Interviewer: What chemical problem does this site pose?

Designer: A binder must cover a greasy patch of leucines, methionines and prolines while accommodating the charged side chains around it. The target is an HTH crp-type domain-containing protein from Mesorhizobium. All structures and binding outcomes here are computed predictions, not measurements.

Interviewer: The target sequence is: MGQGIGGHDALGRFAHLACELYARMKVMGLVRDNSYPLPLTQVQLGETIGASVVHVNRILKKLRADSLLEHKEGRLVIMNWDGLCEAADFDAGYLNLRDTLHLDLTPAADG

The starting minibinder is: MEEEEEERRRREEEFLERIRVLLRAIRRFRERFRKENPDEVPEELRELALFRAQAQAFIAAIQEGELDDEVVDRFLRELRRFLREIRRRHRR

How do they meet?

Designer: Mostly through the binder's second helix, where Leu50, Ala53, Gln54 and Ala57 cover a patch including target Leu17, Leu21, Met25 and Met28. Binder Arg46 forms a salt bridge with target Glu20, as do binder Arg30 and Arg52 with target Glu47.

Interviewer: In the binder, what happens with aspartate 39 to glutamate, alanine 49 to lysine and leucine 50 to valine?

Designer: Predicted affinity falls, and no reliable binding arrangement emerges. Binder Ala49 originally rests against target Thr48, where lysine may be too bulky, but the swaps cannot be judged separately.

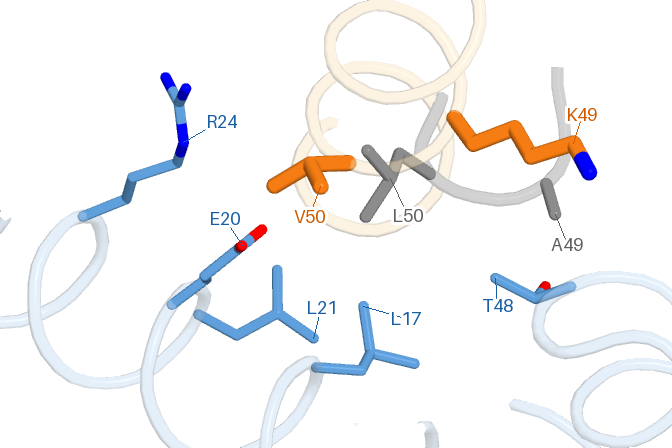
Leucine 50 to valine and alanine 49 to lysine, old side chains gray and new orange, with target Leu17, Leu21 and Thr48 in blue. Only one of the repeated predictions is pictured each time, with dashes for its possible hydrogen bonds; the text counts only contacts that most of the models share.

Interviewer: What about glutamate 47 to lysine with alanine 49 to lysine?

Designer: This mutant underperforms in silico and cannot be placed with confidence. Binder Glu47 has no steady contact to lose, so suspicion falls on the repeated Lys49.

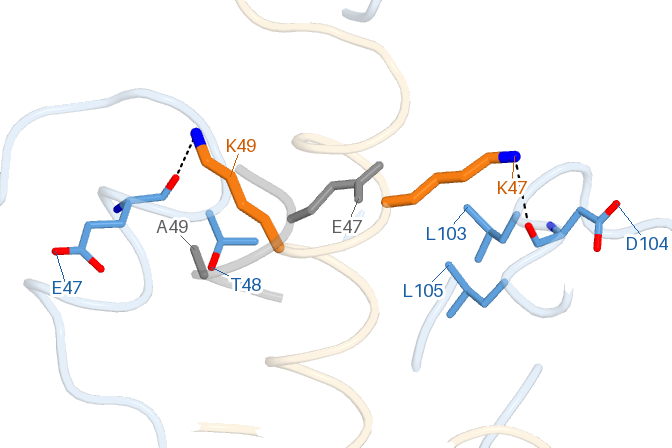
Alanine 49 to lysine and glutamate 47 to lysine, with target Glu47 and Thr48.

Interviewer: Glutamine 54 to histidine, alanine 57 to isoleucine and isoleucine 62 to proline?

Designer: These are predicted to destabilize the complex, leaving its geometry uncertain. Isoleucine may crowd target Met25 and Pro37, where alanine fits, and proline could disrupt the binder's main contact helix.

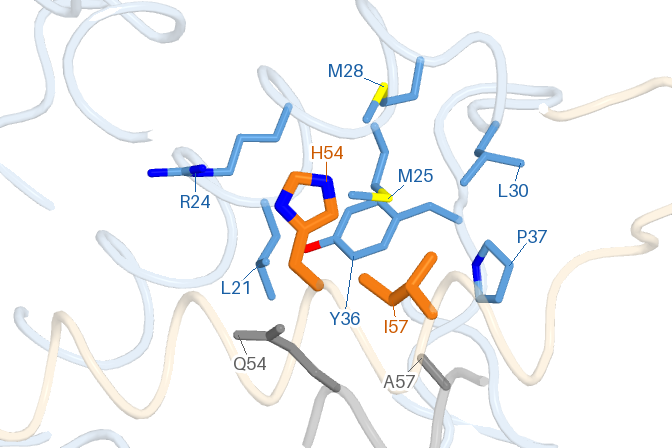
Alanine 57 to isoleucine and glutamine 54 to histidine, with target Arg24, Met25, Met28 and Pro37.

Interviewer: Alanine 53 to tyrosine and alanine 61 to valine?

Designer: Predicted affinity hardly moves. Binder Tyr53 reaches beyond target Leu21 to Leu17 and Leu40 and hydrogen-bonds to Thr48, while binder Val61 meets target Leu30 and Pro37. The added contacts bring no evident benefit, so the start remains the running best.

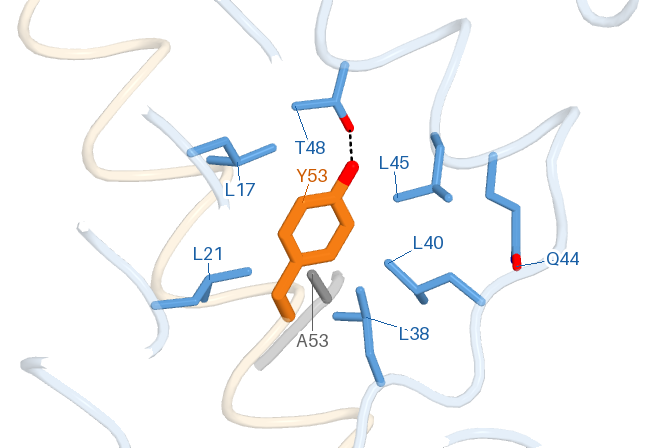
Alanine 53 to tyrosine, with target Leu17, Leu21, Leu40 and Thr48.

Interviewer: How about leucine 50 to valine with glutamine 56 to methionine?

Designer: The pair is predicted to be harmless, but is not kept. The binder shifts, its Val50 losing target Leu17 and Leu21 and its Met56 losing target Leu40. The contacts don't explain this tolerance.

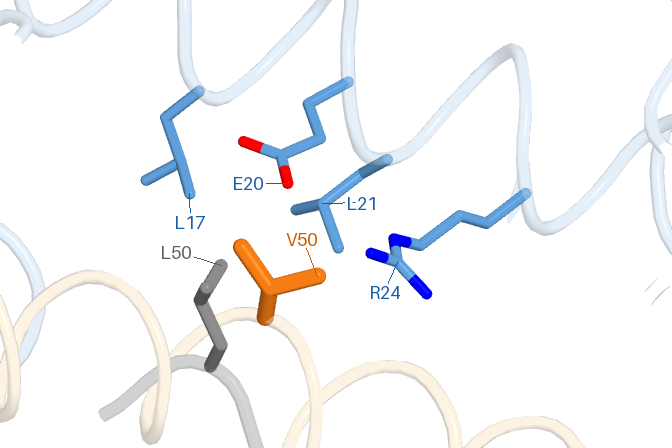
Leucine 50 to valine, with target Leu17, Glu20, Leu21 and Arg24.

Interviewer: Alanine 49 to tyrosine, glutamine 54 to alanine and glutamate 64 to proline?

Designer: Predicted affinity drops, with no dependable placement. Crowding at target Thr48, lost packing against target Arg24 and Met28, and a proline-distorted binder helix are all plausible causes.

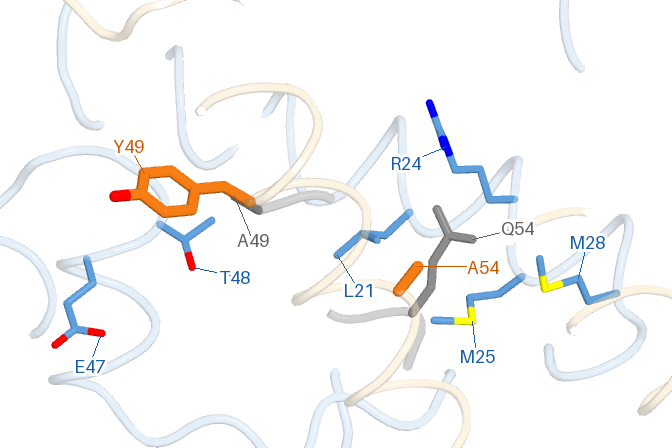
Glutamine 54 to alanine and alanine 49 to tyrosine, overlaid on the earlier design's pose, with target Arg24, Met28 and Thr48.

Interviewer: Leucine 50 to isoleucine and alanine 60 to isoleucine?

Designer: They are neutral in silico and left behind. Binder Ile50 keeps leucine's partners, as suits a similarly greasy side chain. Binder Ile60 finds no steady contact, and Gln56 lets go of target Leu40.

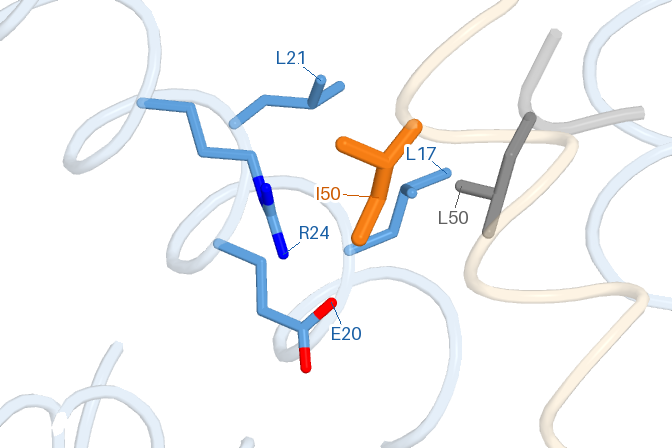
Leucine 50 to isoleucine, with target Leu17, Glu20, Leu21 and Arg24.

Interviewer: And alanine 49 to valine with alanine 61 to glycine?

Designer: That is predicted to be harmful, and the docking becomes uncertain. Even valine may be too large beside target Thr48, although both new residues also favor helices less than alanine does.

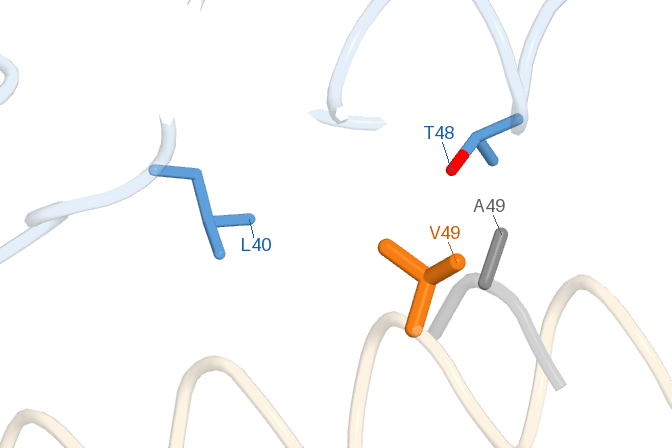
Alanine 49 to valine, with target Leu40 and Thr48.

Interviewer: Arginine 46 to lysine and leucine 50 to glutamate?

Designer: The mutant underperforms in silico, yielding no trustworthy arrangement. Lysine may not reproduce arginine's bonds to target His16 and Glu20. Glutamate would put a negative charge beside target Leu17, Leu21 and the already negative Glu20.

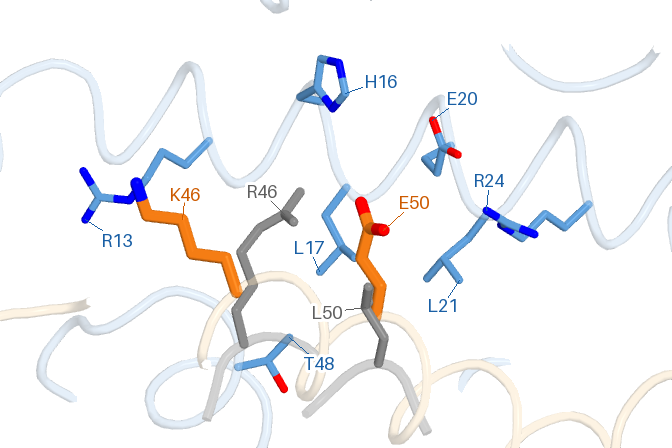
Leucine 50 to glutamate and arginine 46 to lysine, with target His16, Leu17, Glu20 and Leu21.

Interviewer: Glutamate 47 to lysine, arginine 52 to glutamine and glutamate 78 to aspartate?

Designer: Predicted affinity rises, making this the running best. Binder position 52 trades its polar bonds for packing against target Leu40. As the binder shifts, its Arg30 takes over hydrogen bonds to target Thr48 and the Gln44 backbone, perhaps compensating. Binder Lys47 and Asp78 make no steady contact, but could still contribute.

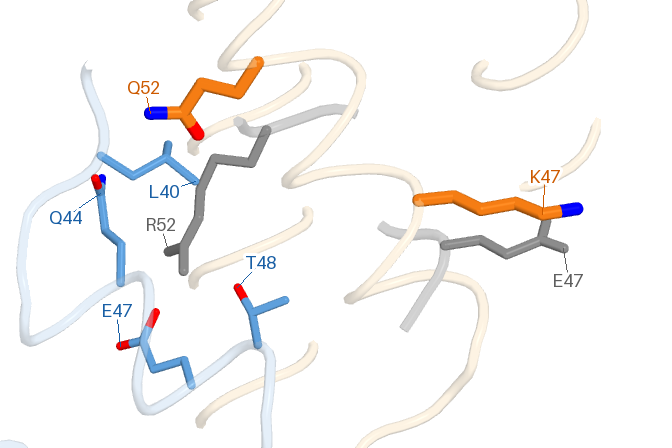
Arginine 52 to glutamine and glutamate 47 to lysine, with target Leu40, Gln44, Glu47 and Thr48.

Interviewer: What of leucine 50 to valine with alanine 61 to leucine?

Designer: Together they are predicted to stabilize the complex, and both carry forward. Binder Leu61 lies against target Pro37 and Pro39, whereas alanine only grazes target Leu30. The binder moves again, its Val50 keeping leucine's partners and its Arg30 now bonding to the backbone of target Glu47 and Thr48. Covering the nonpolar proline rings may explain the gain.

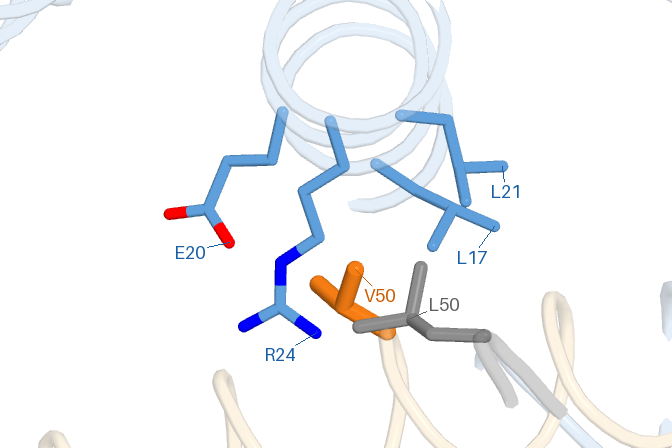
Leucine 50 to valine, with target Leu17, Glu20, Leu21 and Arg24.

Interviewer: Lysine 47 to arginine, valine 50 to tyrosine and alanine 57 to tyrosine?

Designer: Predicted affinity falls steeply, and no credible arrangement remains. In the running best, Val50 sits against the target helix and Ala57 against target Pro39, so two large rings could wedge the surfaces apart.

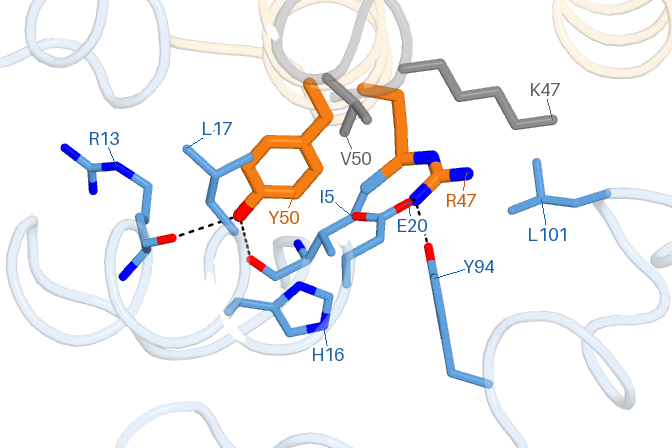
Valine 50 to tyrosine and lysine 47 to arginine, with target His16, Leu17 and Glu20.

Interviewer: Alanine 57 to serine and glutamate 64 to arginine?

Designer: This mutant outperforms the running best in silico and replaces it. Binder Ser57 keeps alanine's contact with target Pro39, which binder Arg64 now brushes, while binder Ala53 loses target Leu17. These small changes don't explain the improvement.

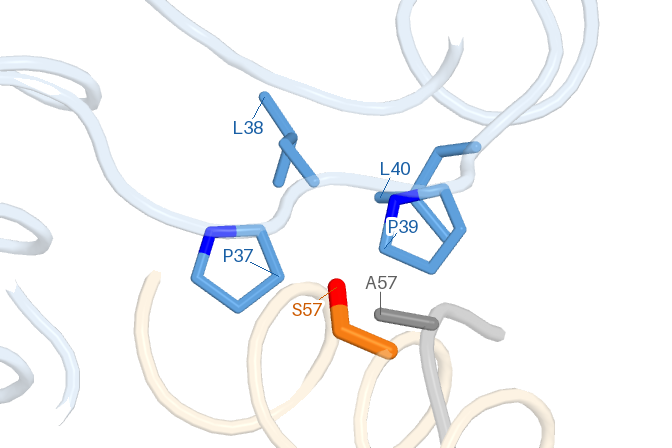
Alanine 57 to serine, with target Pro37, Pro39 and Leu40.

Interviewer: Phenylalanine 51 to valine, phenylalanine 58 to tyrosine and arginine 74 to glutamine?

Designer: The set is predicted to be harmful. Binder Val51 scarcely reaches target Arg24, and binder Tyr58 loses target Met28, though binder Gln74 packs there. Reduced aromatic packing may be the cost.

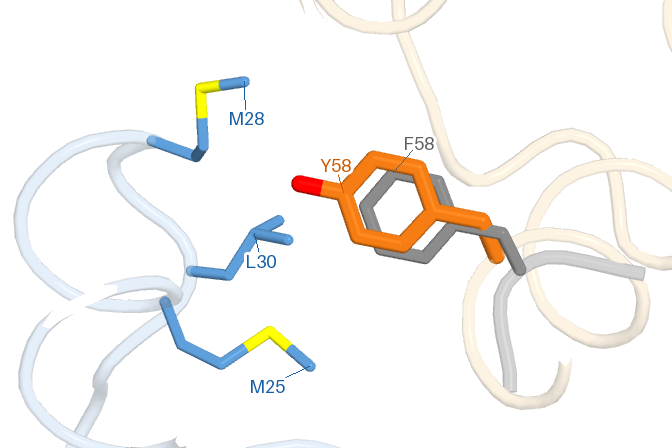
Phenylalanine 58 to tyrosine, with target Met25, Met28 and Leu30.

Interviewer: Aspartate 39 to alanine, phenylalanine 51 to glutamine and aspartate 78 to glutamate?

Designer: Predicted affinity holds about level, so nothing is adopted. Binder position 39 stays off the interface, and 78 still skims target Met28. Binder Gln51 gives up most contact with target Arg24, suggesting that this phenylalanine is dispensable.

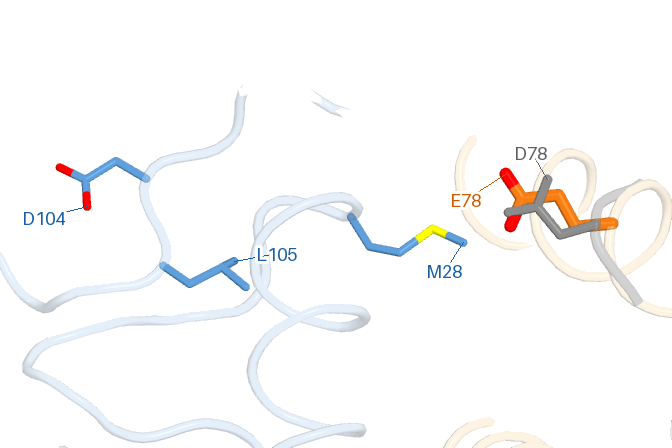
Aspartate 78 to glutamate, with target Met28, Asp104 and Leu105.

Interviewer: Glutamine 56 to leucine, phenylalanine 75 to leucine and arginine 81 to glutamate?

Designer: They are predicted to destabilize the complex greatly. Binder Leu56 gains packing against target Leu40, but the binder shifts. Its Leu75 only grazes target Met28, its Val71 and Leu67 leave target Met28 and Leu30, and its Val50 leaves target Leu21. Those losses probably outweigh the gain.

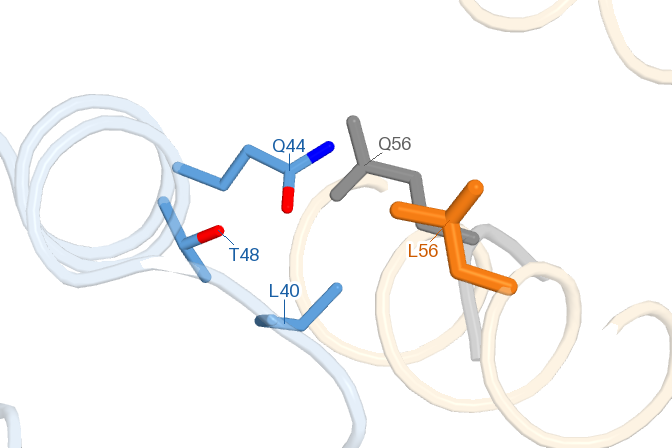
Glutamine 56 to leucine, with target Leu40, Gln44 and Thr48.

Interviewer: Arginine 30 to glutamate, valine 50 to tyrosine and valine 71 to tyrosine?

Designer: This underperforms badly in silico. Binder Glu30 cannot donate arginine's hydrogen bond to the target Thr48 backbone. The binder moves, possibly pushed by the tyrosines, and its Phe58 and Phe75 lose target Met25 and Met28 respectively. A new salt bridge from binder Glu43 to target Arg98 apparently cannot compensate.

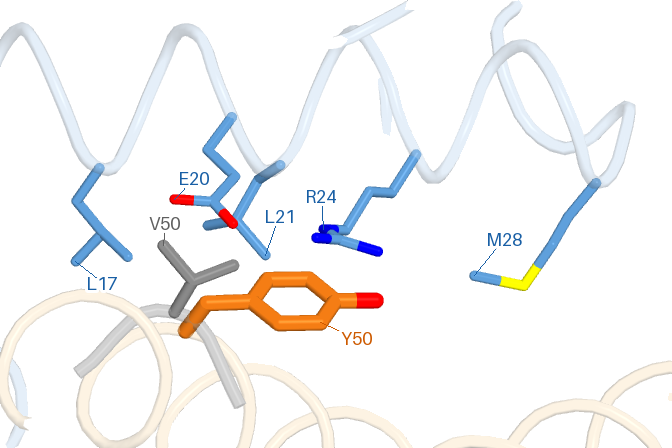
Valine 50 to tyrosine, with target Glu20, Leu21 and Arg24.

Interviewer: Arginine 74 to asparagine and aspartate 78 to leucine?

Designer: The pair is predicted to be harmless, and the running best stands. Only glancing contacts with target Val27 and Met28 disappear, while binder Gln54 gains a hydrogen bond to target Arg24. Both swapped positions seem peripheral.

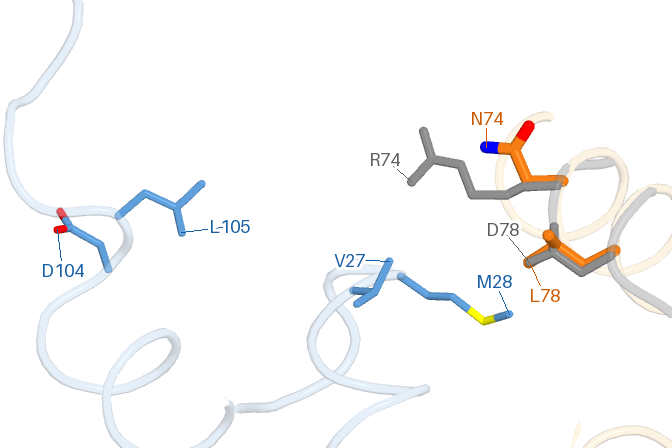
Arginine 74 to asparagine and aspartate 78 to leucine, with target Val27 and Met28.

Interviewer: Which design is best overall?

Designer: The one carrying Lys47, Val50, Gln52, Ser57, Leu61, Arg64 and Asp78. It far outperforms the start in silico, with a confidently predicted interface.

Its sequence is: MEEEEEERRRREEEFLERIRVLLRAIRRFRERFRKENPDEVPEELRKLAVFQAQAQSFIALIQRGELDDEVVDRFLRDLRRFLREIRRRHRR

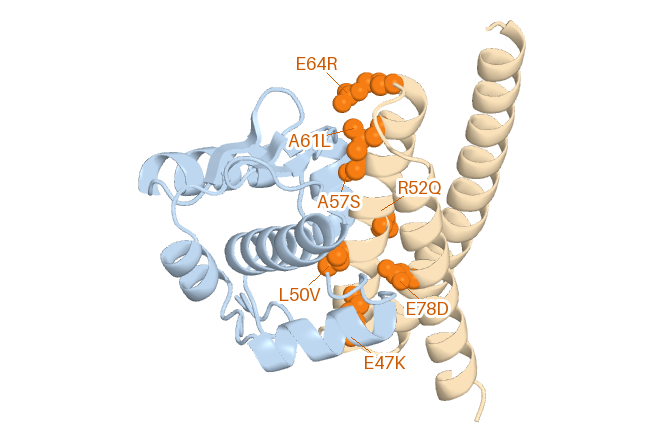
The final complex, target pale blue and binder pale orange, with side chains that differ from the start as orange spheres.

Interviewer: What does this target want from a binder?

Designer: The predictions favor a broad, closely fitting nonpolar face. Binder Val50 and Ala53, helped by Gln54, cover the region around target Leu21. The binder's aromatic Phe58 and Phe75 and aliphatic Leu67 and Val71 cover target Met25, Met28 and Leu30. Target Pro37 and Pro39 suit leucine at binder position 61 beside a small residue at 57. At the polar rim, binder Arg30 donates a hydrogen bond to the target Thr48 backbone, and binder Arg46 rests against target His16.

The predictions disfavor mutants that enlarge binder Ala49 or position 57, put tyrosine or glutamate at 50, reverse the charge at 30, add proline to the second helix or thin the packing around target Met28. Because the swaps come in groups, each of these preferences remains an inference.